Designing a minibinder against FliW

The site on FliW, a flagellar biosynthesis protein from Arcobacteraceae, poses a mixed chemical problem: its strands and loops set greasy side chains beside charged ones and exposed backbone. A binder must cover the former without leaving polar groups stranded from water.

Target sequence: MYKIELPLLGFEDIKELEIKSLDENFLTIELNNNKNLNINLVNIDYFKKDTFNFDISDDILERMQIKNRDDFKIFFTVVMQKPIEDSIVNLAAPILINEKEKLIGQYVIKNRIPKLLTTLNQNSI

The starting binder, a helical protein of 67 residues: DEFVKLLRKFEKYANEKLEKLEKEDDDEEIIEFLKEESSEFFNLAYAQANGGDPEKILEKALERFEQ

Predicted complex (target, then binder):
């Protein structure tokens, strides 16, 4: 059970959730108020290294109990399609996950980004 | 495939509006736009995965851009 330290946009009343791993690149989060309801996430590592740069403020890192890079992973919400390259990813509000402390949060990007939404790109793997 | 077409329109319009807002250089408006569209995107992902009506959500979102 993960504690939600930074509210999920549109679902701010949810305080806890479960995570199911599909593989290294994709996770499903299971919303606590309905155990059969799932949202898919894609790891930032699905894309080529350094494709996306994020500034995370010190107060957010402290709230998520993140002290170094090994303490967390970055995911994006994804609307999955077939074929998978047609899937669309929201880059503006990544999900931060601290697996050791069982914390999850959604962070809205404060710096300029070139796109809000992008498709999964087979060339990025 | 009708859903995919609507999804592509949503992607296009959202990115175009972000580009326009960034040219106007109003950080507060940009952040609010990102929050609103991220909330809509989360609802869309939720509805698709859980048996809701994601096409209705997309159609409503697209109407906001076309006004």
């Amino acid at each position: 059970m993960y504690k939600i330290e930074l509210p999920l946009l549109g679902f701010e009343d949810i305080k806890e959730l479960e995570i199911k791993s599909l593989d290294e690149n994709f996770l499903t989060i299971e919303l606590n108020n309905n155990k059969n309801l799932n949202i898919n996430l894609v790891n930032i590592d699905y894309f080529k290294k350094d494709t996306f740069n994020f500034d995370i403020s010190d107060d957010i890192l402290e709230r998520m109990q993140i002290k170094n890079r090994d303490d967390f992973k970055i995911f994006f919400t994804v609307v999955m399609q077939k074929p998978i390259e047609d899937s669309i990813v929201n880059l503006a509000a990544p999900i931060l996950i601290n697996e050791k402390e069982k914390l999850i949060g959604q962070y809205v990007i404060k710096n300029r980004i070139p796109k809000l939404l992008t498709t999964l790109n087979q060339n990025s793997i | 495939d009708e859903f995919v077409k609507l999804l592509r329109k949503f992607e296009k319009y959202a990115n175009e509006k972000l580009e326009k807002l960034e040219k106007e250089d109003d950080d507060e408006e940009i952040i609010e736009f990102l929050k609103e569209e991220s909330s809509e995107f989360f609802n869309l992902a939720y509805a698709q995965a859980n048996g809701g009506d994601p096409e209705k959500i997309l159609e409503k979102a697209l109407e906001r851009f076309e006004q």

All structures and outcomes here come from comparing computed models of the complex, and none is measured. Substitutions are always in the binder, and each round is judged against the running best.

Round 1. Phe3 rests on target Val79 and Gln81, and Ile31 on target Lys110. What follows from Phe3 to Tyr with Ile31 to Val?

Prediction: The rank is about the same, so the starting design stays. Both new side chains only graze FliW, suggesting that the original contacts contribute little.

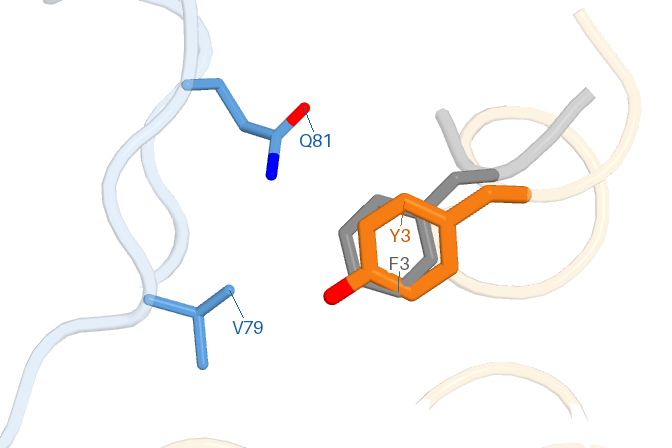
Phe3 to Tyr beside target Val79 and Gln81, with the old side chain gray, the new one orange and target residues blue. In every panel, a dashed line is a polar contact in that particular model; the discussion ignores those that don't recur across predictions.

Round 2. Glu22 touches target Arg112 and hydrogen-bonds to the Ile113 backbone, while Ile31 meets target Lys110. How do Glu22 to Gln and Ile31 to Gln fare?

Prediction: Predicted affinity is higher, and both are carried forward. Gln22 keeps the same partners, Gln31 adds a hydrogen bond to the backbone of target Ile109, and binder Leu34 gains target Val108. The added bond may explain the gain, though neither substitution is tested alone.

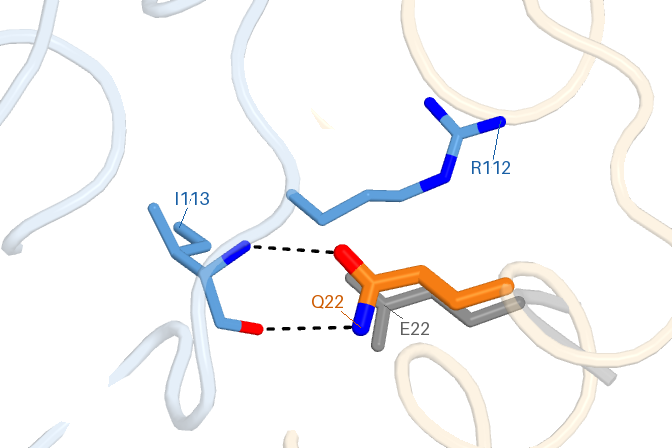
Glu22 to Gln beside target Arg112 and Ile113.

Round 3. Ser38 hydrogen-bonds to target Asn90, and Leu44 lies against target Val79. What comes of Ser38 to Met with Leu44 to Ile?

Prediction: The design ranks far lower and is dropped. Met38 contacts target Leu9, Asn90 and Ala93 but loses the hydrogen bond, and Ile44 scarcely reaches Val79. Covering a polar amide without offering it a partner may be part of the cost.

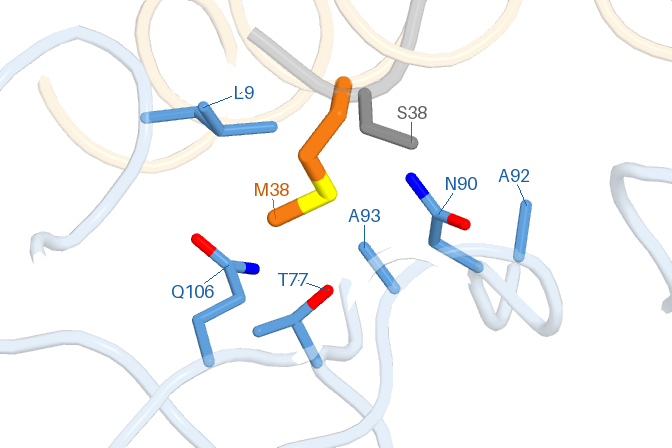
Ser38 to Met near target Leu9, Asn90 and Ala93.

Round 4. Phe10 sits on target Leu117, and Gln48 bonds to the backbone of target Met80. What about Phe10 to Ser and Gln48 to Pro?

Prediction: The pair is computed to be strongly unfavorable. Ser10 hardly reaches Leu117, Pro48 has no lasting contact, and binder Asn50 loses its bond to target Asn38. Lost nonpolar cover and proline's disruption of helix 2 could both contribute.

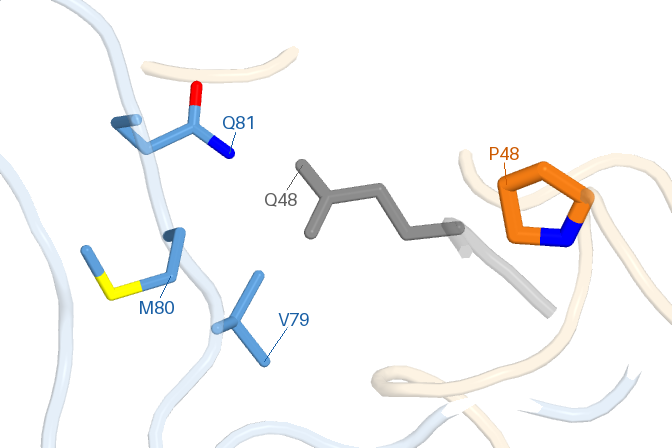
Gln48 to Pro beside target Val79, Met80 and Gln81.

Round 5. Tyr46 covers target Phe11, Leu37 and Ile39, while Ala49 grazes target Asn38. How do Tyr46 to Phe and Ala49 to Val compare?

Prediction: Predicted affinity is essentially unchanged, and neither is kept. Phe46 adds target Leu31 and Val49 settles against Asn38. The tyrosine hydroxyl appears dispensable.

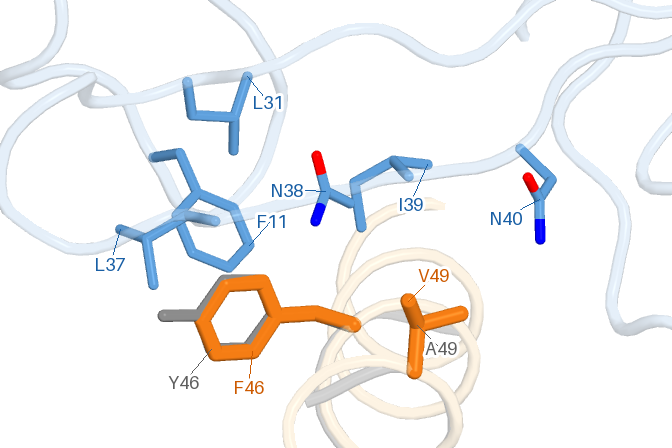
Tyr46 to Phe and Ala49 to Val near target Phe11, Leu31, Leu37, Asn38 and Ile39.

Round 6. Phe42 sits among target Leu8, Phe11, Ile39, Thr77 and Gln106, while Phe65, in helix 3, has no stable contact with FliW. What do Phe42 to Met and Phe65 to Leu do?

Prediction: This design ranks higher and becomes the running best. Met42 trades Gln106 for target Leu9, and binder Asn50 gains a bond to the backbone of target Leu37. A flexible nonpolar chain may fit this patch better than a rigid ring, although an indirect effect of Leu65 remains possible.

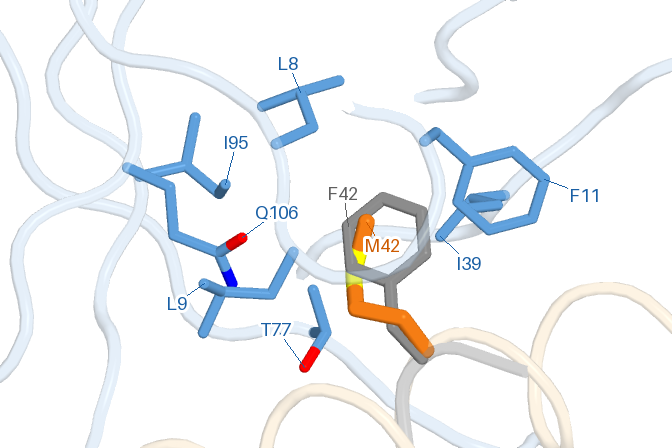
Phe42 to Met among target Leu8, Leu9, Phe11, Ile39 and Thr77.

Round 7. Ser39 touches target Leu9, and Phe41 spans target Thr77 through Val79, Ile88 through Asn90, and Leu117. What results from Ser39 to Phe with Phe41 to Leu?

Prediction: Predicted affinity is lower. Phe39 adds target Gly10, but Leu41 retains only Asn90 and Leu117. Leucine probably cannot bridge the strands as the ring does, though bulk at position 39 may also hurt.

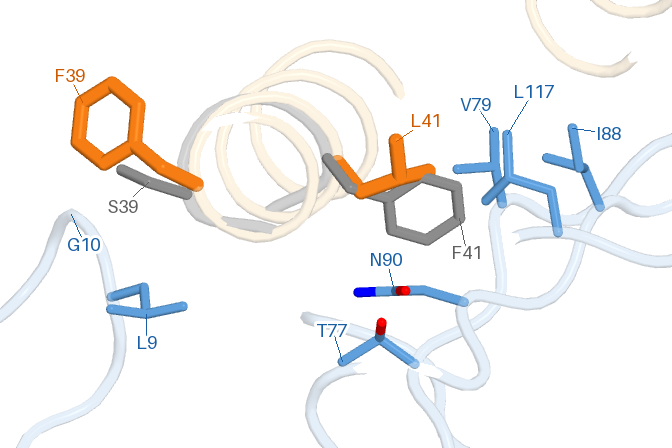
Phe41 to Leu and Ser39 to Phe near target Leu9, Gly10, Val79, Asn90 and Leu117.

Round 8. Ser39 lies by target Leu9, and Ala49 brushes target Asn38 and Asn40. Where do Ser39 to Ala and Ala49 to Gln leave the design?

Prediction: It ranks about level with the running best, which stays. Ala39 keeps Leu9 and Gln49 leans on Asn38, so the serine hydroxyl seems unnecessary.

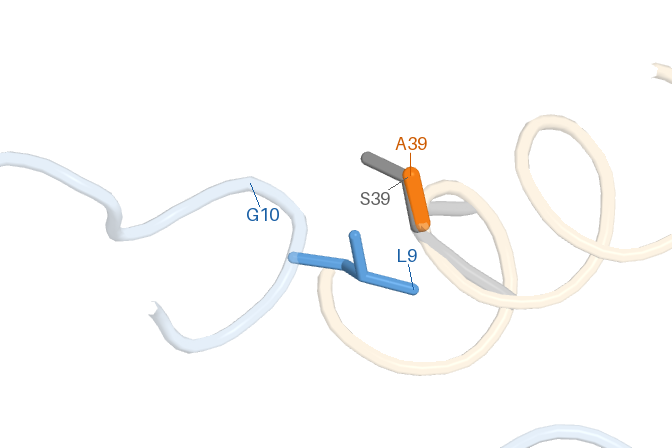
Ser39 to Ala beside target Leu9 and Gly10.

Round 9. Tyr46 meets target Phe11, Leu37 and Ile39, and Gln48 now rests on target Val79. What is the effect of Tyr46 to Ala with Gln48 to Phe?

Prediction: The pair is computed to be roughly neutral and is not kept. Ala46 gives up Leu37, while Phe48 adds target Gln81. Either both positions are tolerant or a loss and a gain cancel.

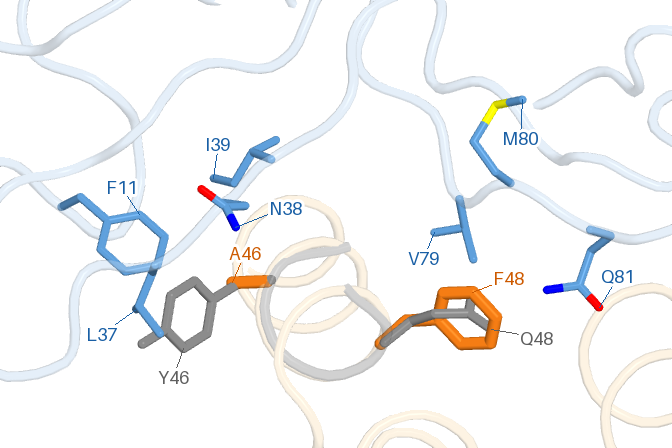
Tyr46 to Ala and Gln48 to Phe near target Phe11, Leu37, Ile39, Val79 and Gln81.

Round 10. Asn15 touches target Lys115 and bonds to the backbone of Leu116 and Leu117, while Met42 occupies the patch around target Phe11. How do Asn15 to Trp and Met42 to Lys fare?

Prediction: Predicted affinity is much lower. Trp15 loses those bonds and touches only target Pro114. Lys42 bonds to the backbone of target Leu9 but leaves Leu8 and Thr77. Lost backbone pairing and a charge in greasy surroundings are both plausible causes.

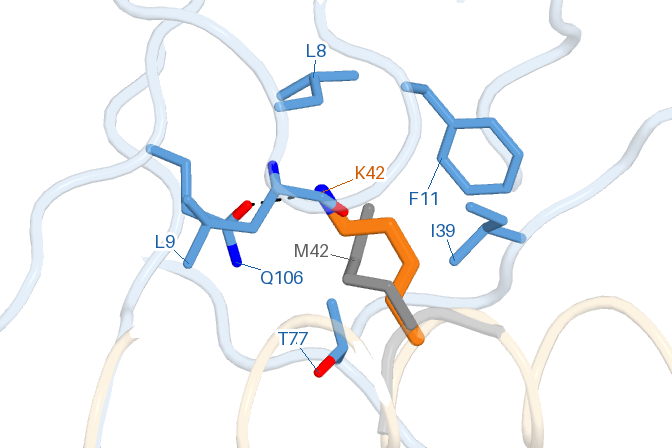
Met42 to Lys among target Leu8, Leu9, Phe11, Ile39 and Thr77.

Round 11. Arg8 bonds to the backbone of target Asp86, and Glu11 lies on target Ile88 and Leu117. What follows from Arg8 to Gly with Glu11 to Asp?

Prediction: The result ranks far lower. Gly8 makes no lasting contact, and the shorter Asp11 keeps only Leu117. Glycine and aspartate are also poor helix formers, so helix 1 may be less stable.

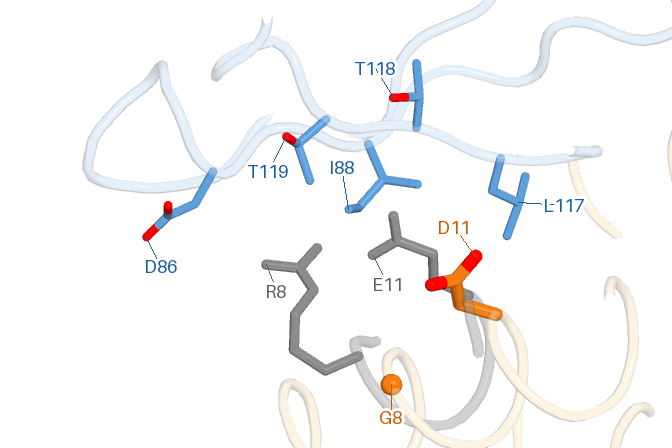
Glu11 to Asp and Arg8 to Gly near target Asp86, Ile88 and Leu117.

Round 12. Glu11 contacts target Ile88 and Leu117, and Tyr46 contacts target Phe11, Leu37 and Ile39. What about Glu11 to Ala and Tyr46 to Leu?

Prediction: The rank hardly moves, and the running best stands. Leu46 keeps the same partners, Ala11 touches target Leu117 and Ile125, and binder Arg8 shifts its backbone bond from target Asp86 to Ser124. Glutamate thus seems dispensable, which hints that the previous loss comes from Gly8 or from aspartate specifically.

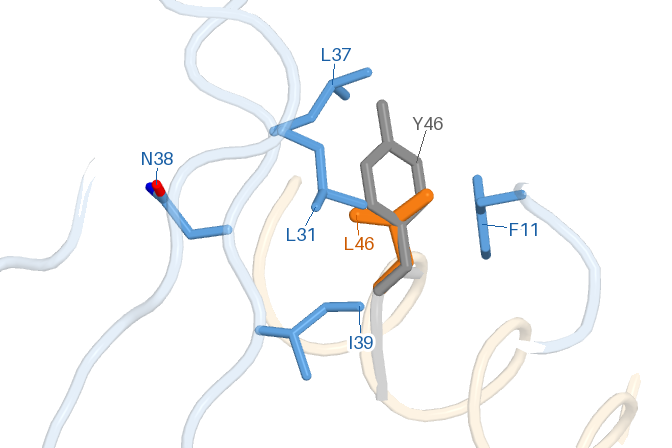
Tyr46 to Leu beside target Phe11, Leu37 and Ile39.

Round 13. Asn15 bonds to the backbone of target Leu116 and Leu117, and Gln22 to that of target Ile113. What do Asn15 to Glu and Gln22 to Glu do?

Prediction: Together they are computed to be very unfavorable. Glu15 keeps its backbone bonds but leaves target Lys115, Glu22 loses its bond, and binder Leu18 parts from target Ile113 and Lys115. Since Glu22 makes that bond in the starting design, the longer, charged Glu15 may be displacing this loop.

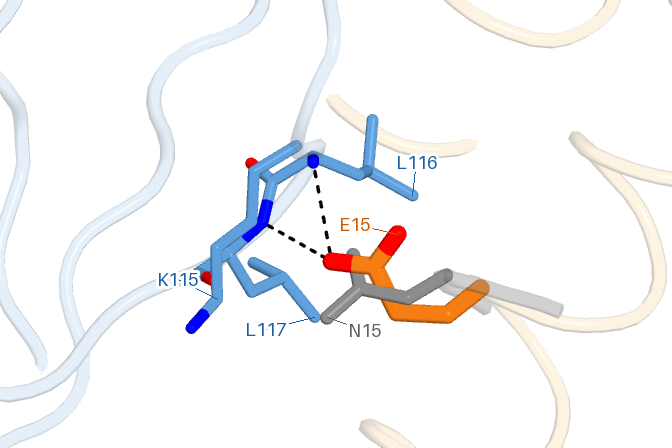
Asn15 to Glu beside target Lys115, Leu116 and Leu117.

Round 14. Met42 reaches target Leu8, Leu9, Phe11, Ile39 and Thr77, and Gln48 touches target Val79. How do Met42 to Ile and Gln48 to Ile compare?

Prediction: The design ranks lower. Ile48 still meets Val79, but Ile42 keeps only Phe11 and Thr77. Being nonpolar is probably not enough at position 42, where a short, branched chain lacks methionine's reach.

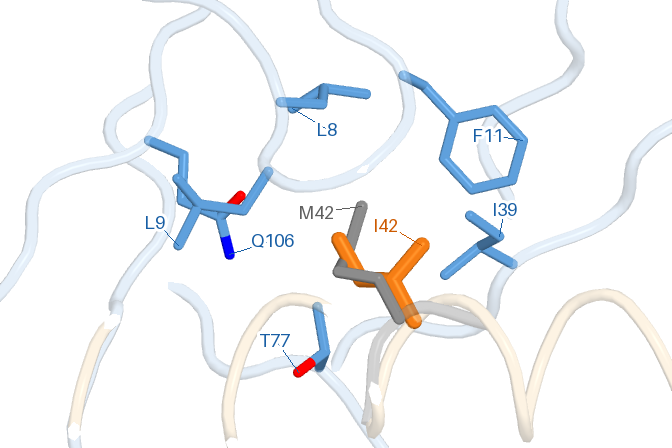
Met42 to Ile among target Leu8, Leu9, Phe11, Ile39 and Thr77.

Round 15. Gln22 engages target Arg112 and Ile113, and Phe41 bridges the strands bearing target Val79 and Ile88. What comes of Gln22 to Ile with Phe41 to Ile?

Prediction: Predicted affinity is lower. Ile22 cannot make the side-chain hydrogen bond, and Ile41 holds only target Thr77, Asn90 and Leu117. This echoes round 7 in suggesting that the ring matters, though the lost bond may share the blame.

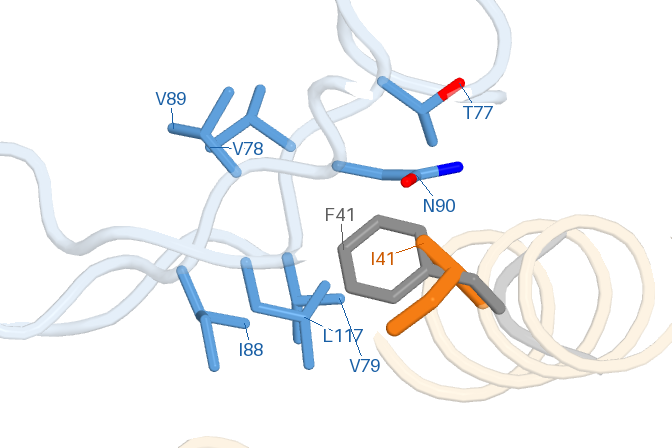
Phe41 to Ile near target Thr77, Val79, Ile88, Asn90 and Leu117.

Round 16. Glu37 lies against target Leu116, and Tyr46 against target Phe11, Leu37 and Ile39. What results from Glu37 to Met with Tyr46 to Arg?

Prediction: Little changes in predicted affinity, and neither is adopted. Both new residues keep the old partners, perhaps because their carbon chains supply enough contact while arginine's charge stays in water.

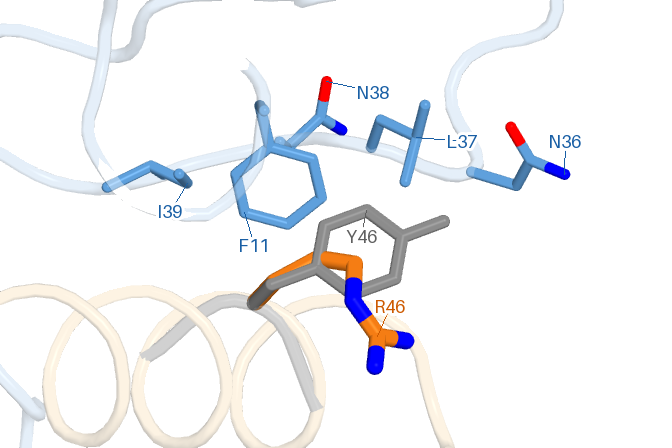
Tyr46 to Arg beside target Phe11, Leu37 and Ile39.

The overall best design comes from round 6 and carries Glu22 to Gln, Ile31 to Gln, Phe42 to Met and Phe65 to Leu. It ranks far higher than the start, and its interface is modelled with confidence.

Its sequence: DEFVKLLRKFEKYANEKLEKLQKEDDDEEIQEFLKEESSEFMNLAYAQANGGDPEKILEKALERLEQ

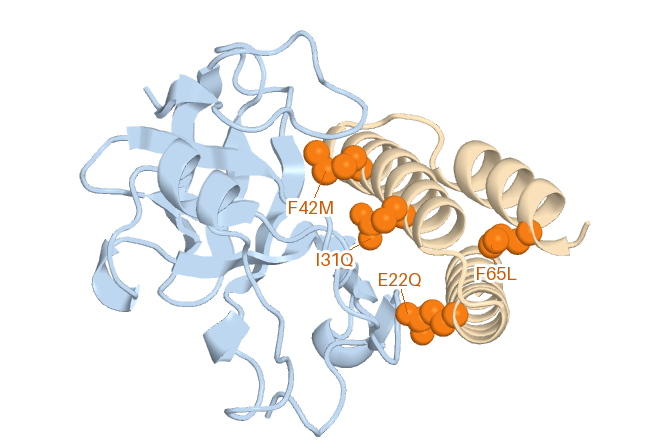
The whole final complex, with FliW pale blue, the binder pale orange and side chains that differ from the start as orange spheres.

Because substitutions come in pairs, advice on single positions is inferred. The predictions favor a nonpolar center on binder helix 2, with aromatic Phe41 across FliW's strands and flexible Met42 in the patch formed by target Leu8, Leu9, Phe11 and Ile39. Around it they favor neutral hydrogen-bonding side chains: binder Asn15, Gln22 and Gln31 for the target backbone between Ile109 and Leu117, and small Ser38 for target Asn90.

Binder position 46 accepts very different side chains, and positions 3, 37 and 49 also appear tolerant. The predictions disfavor designs with charge or short branching at 42, no ring at 41, bulk at 15 or 38, or glycine or proline in the contacting helices.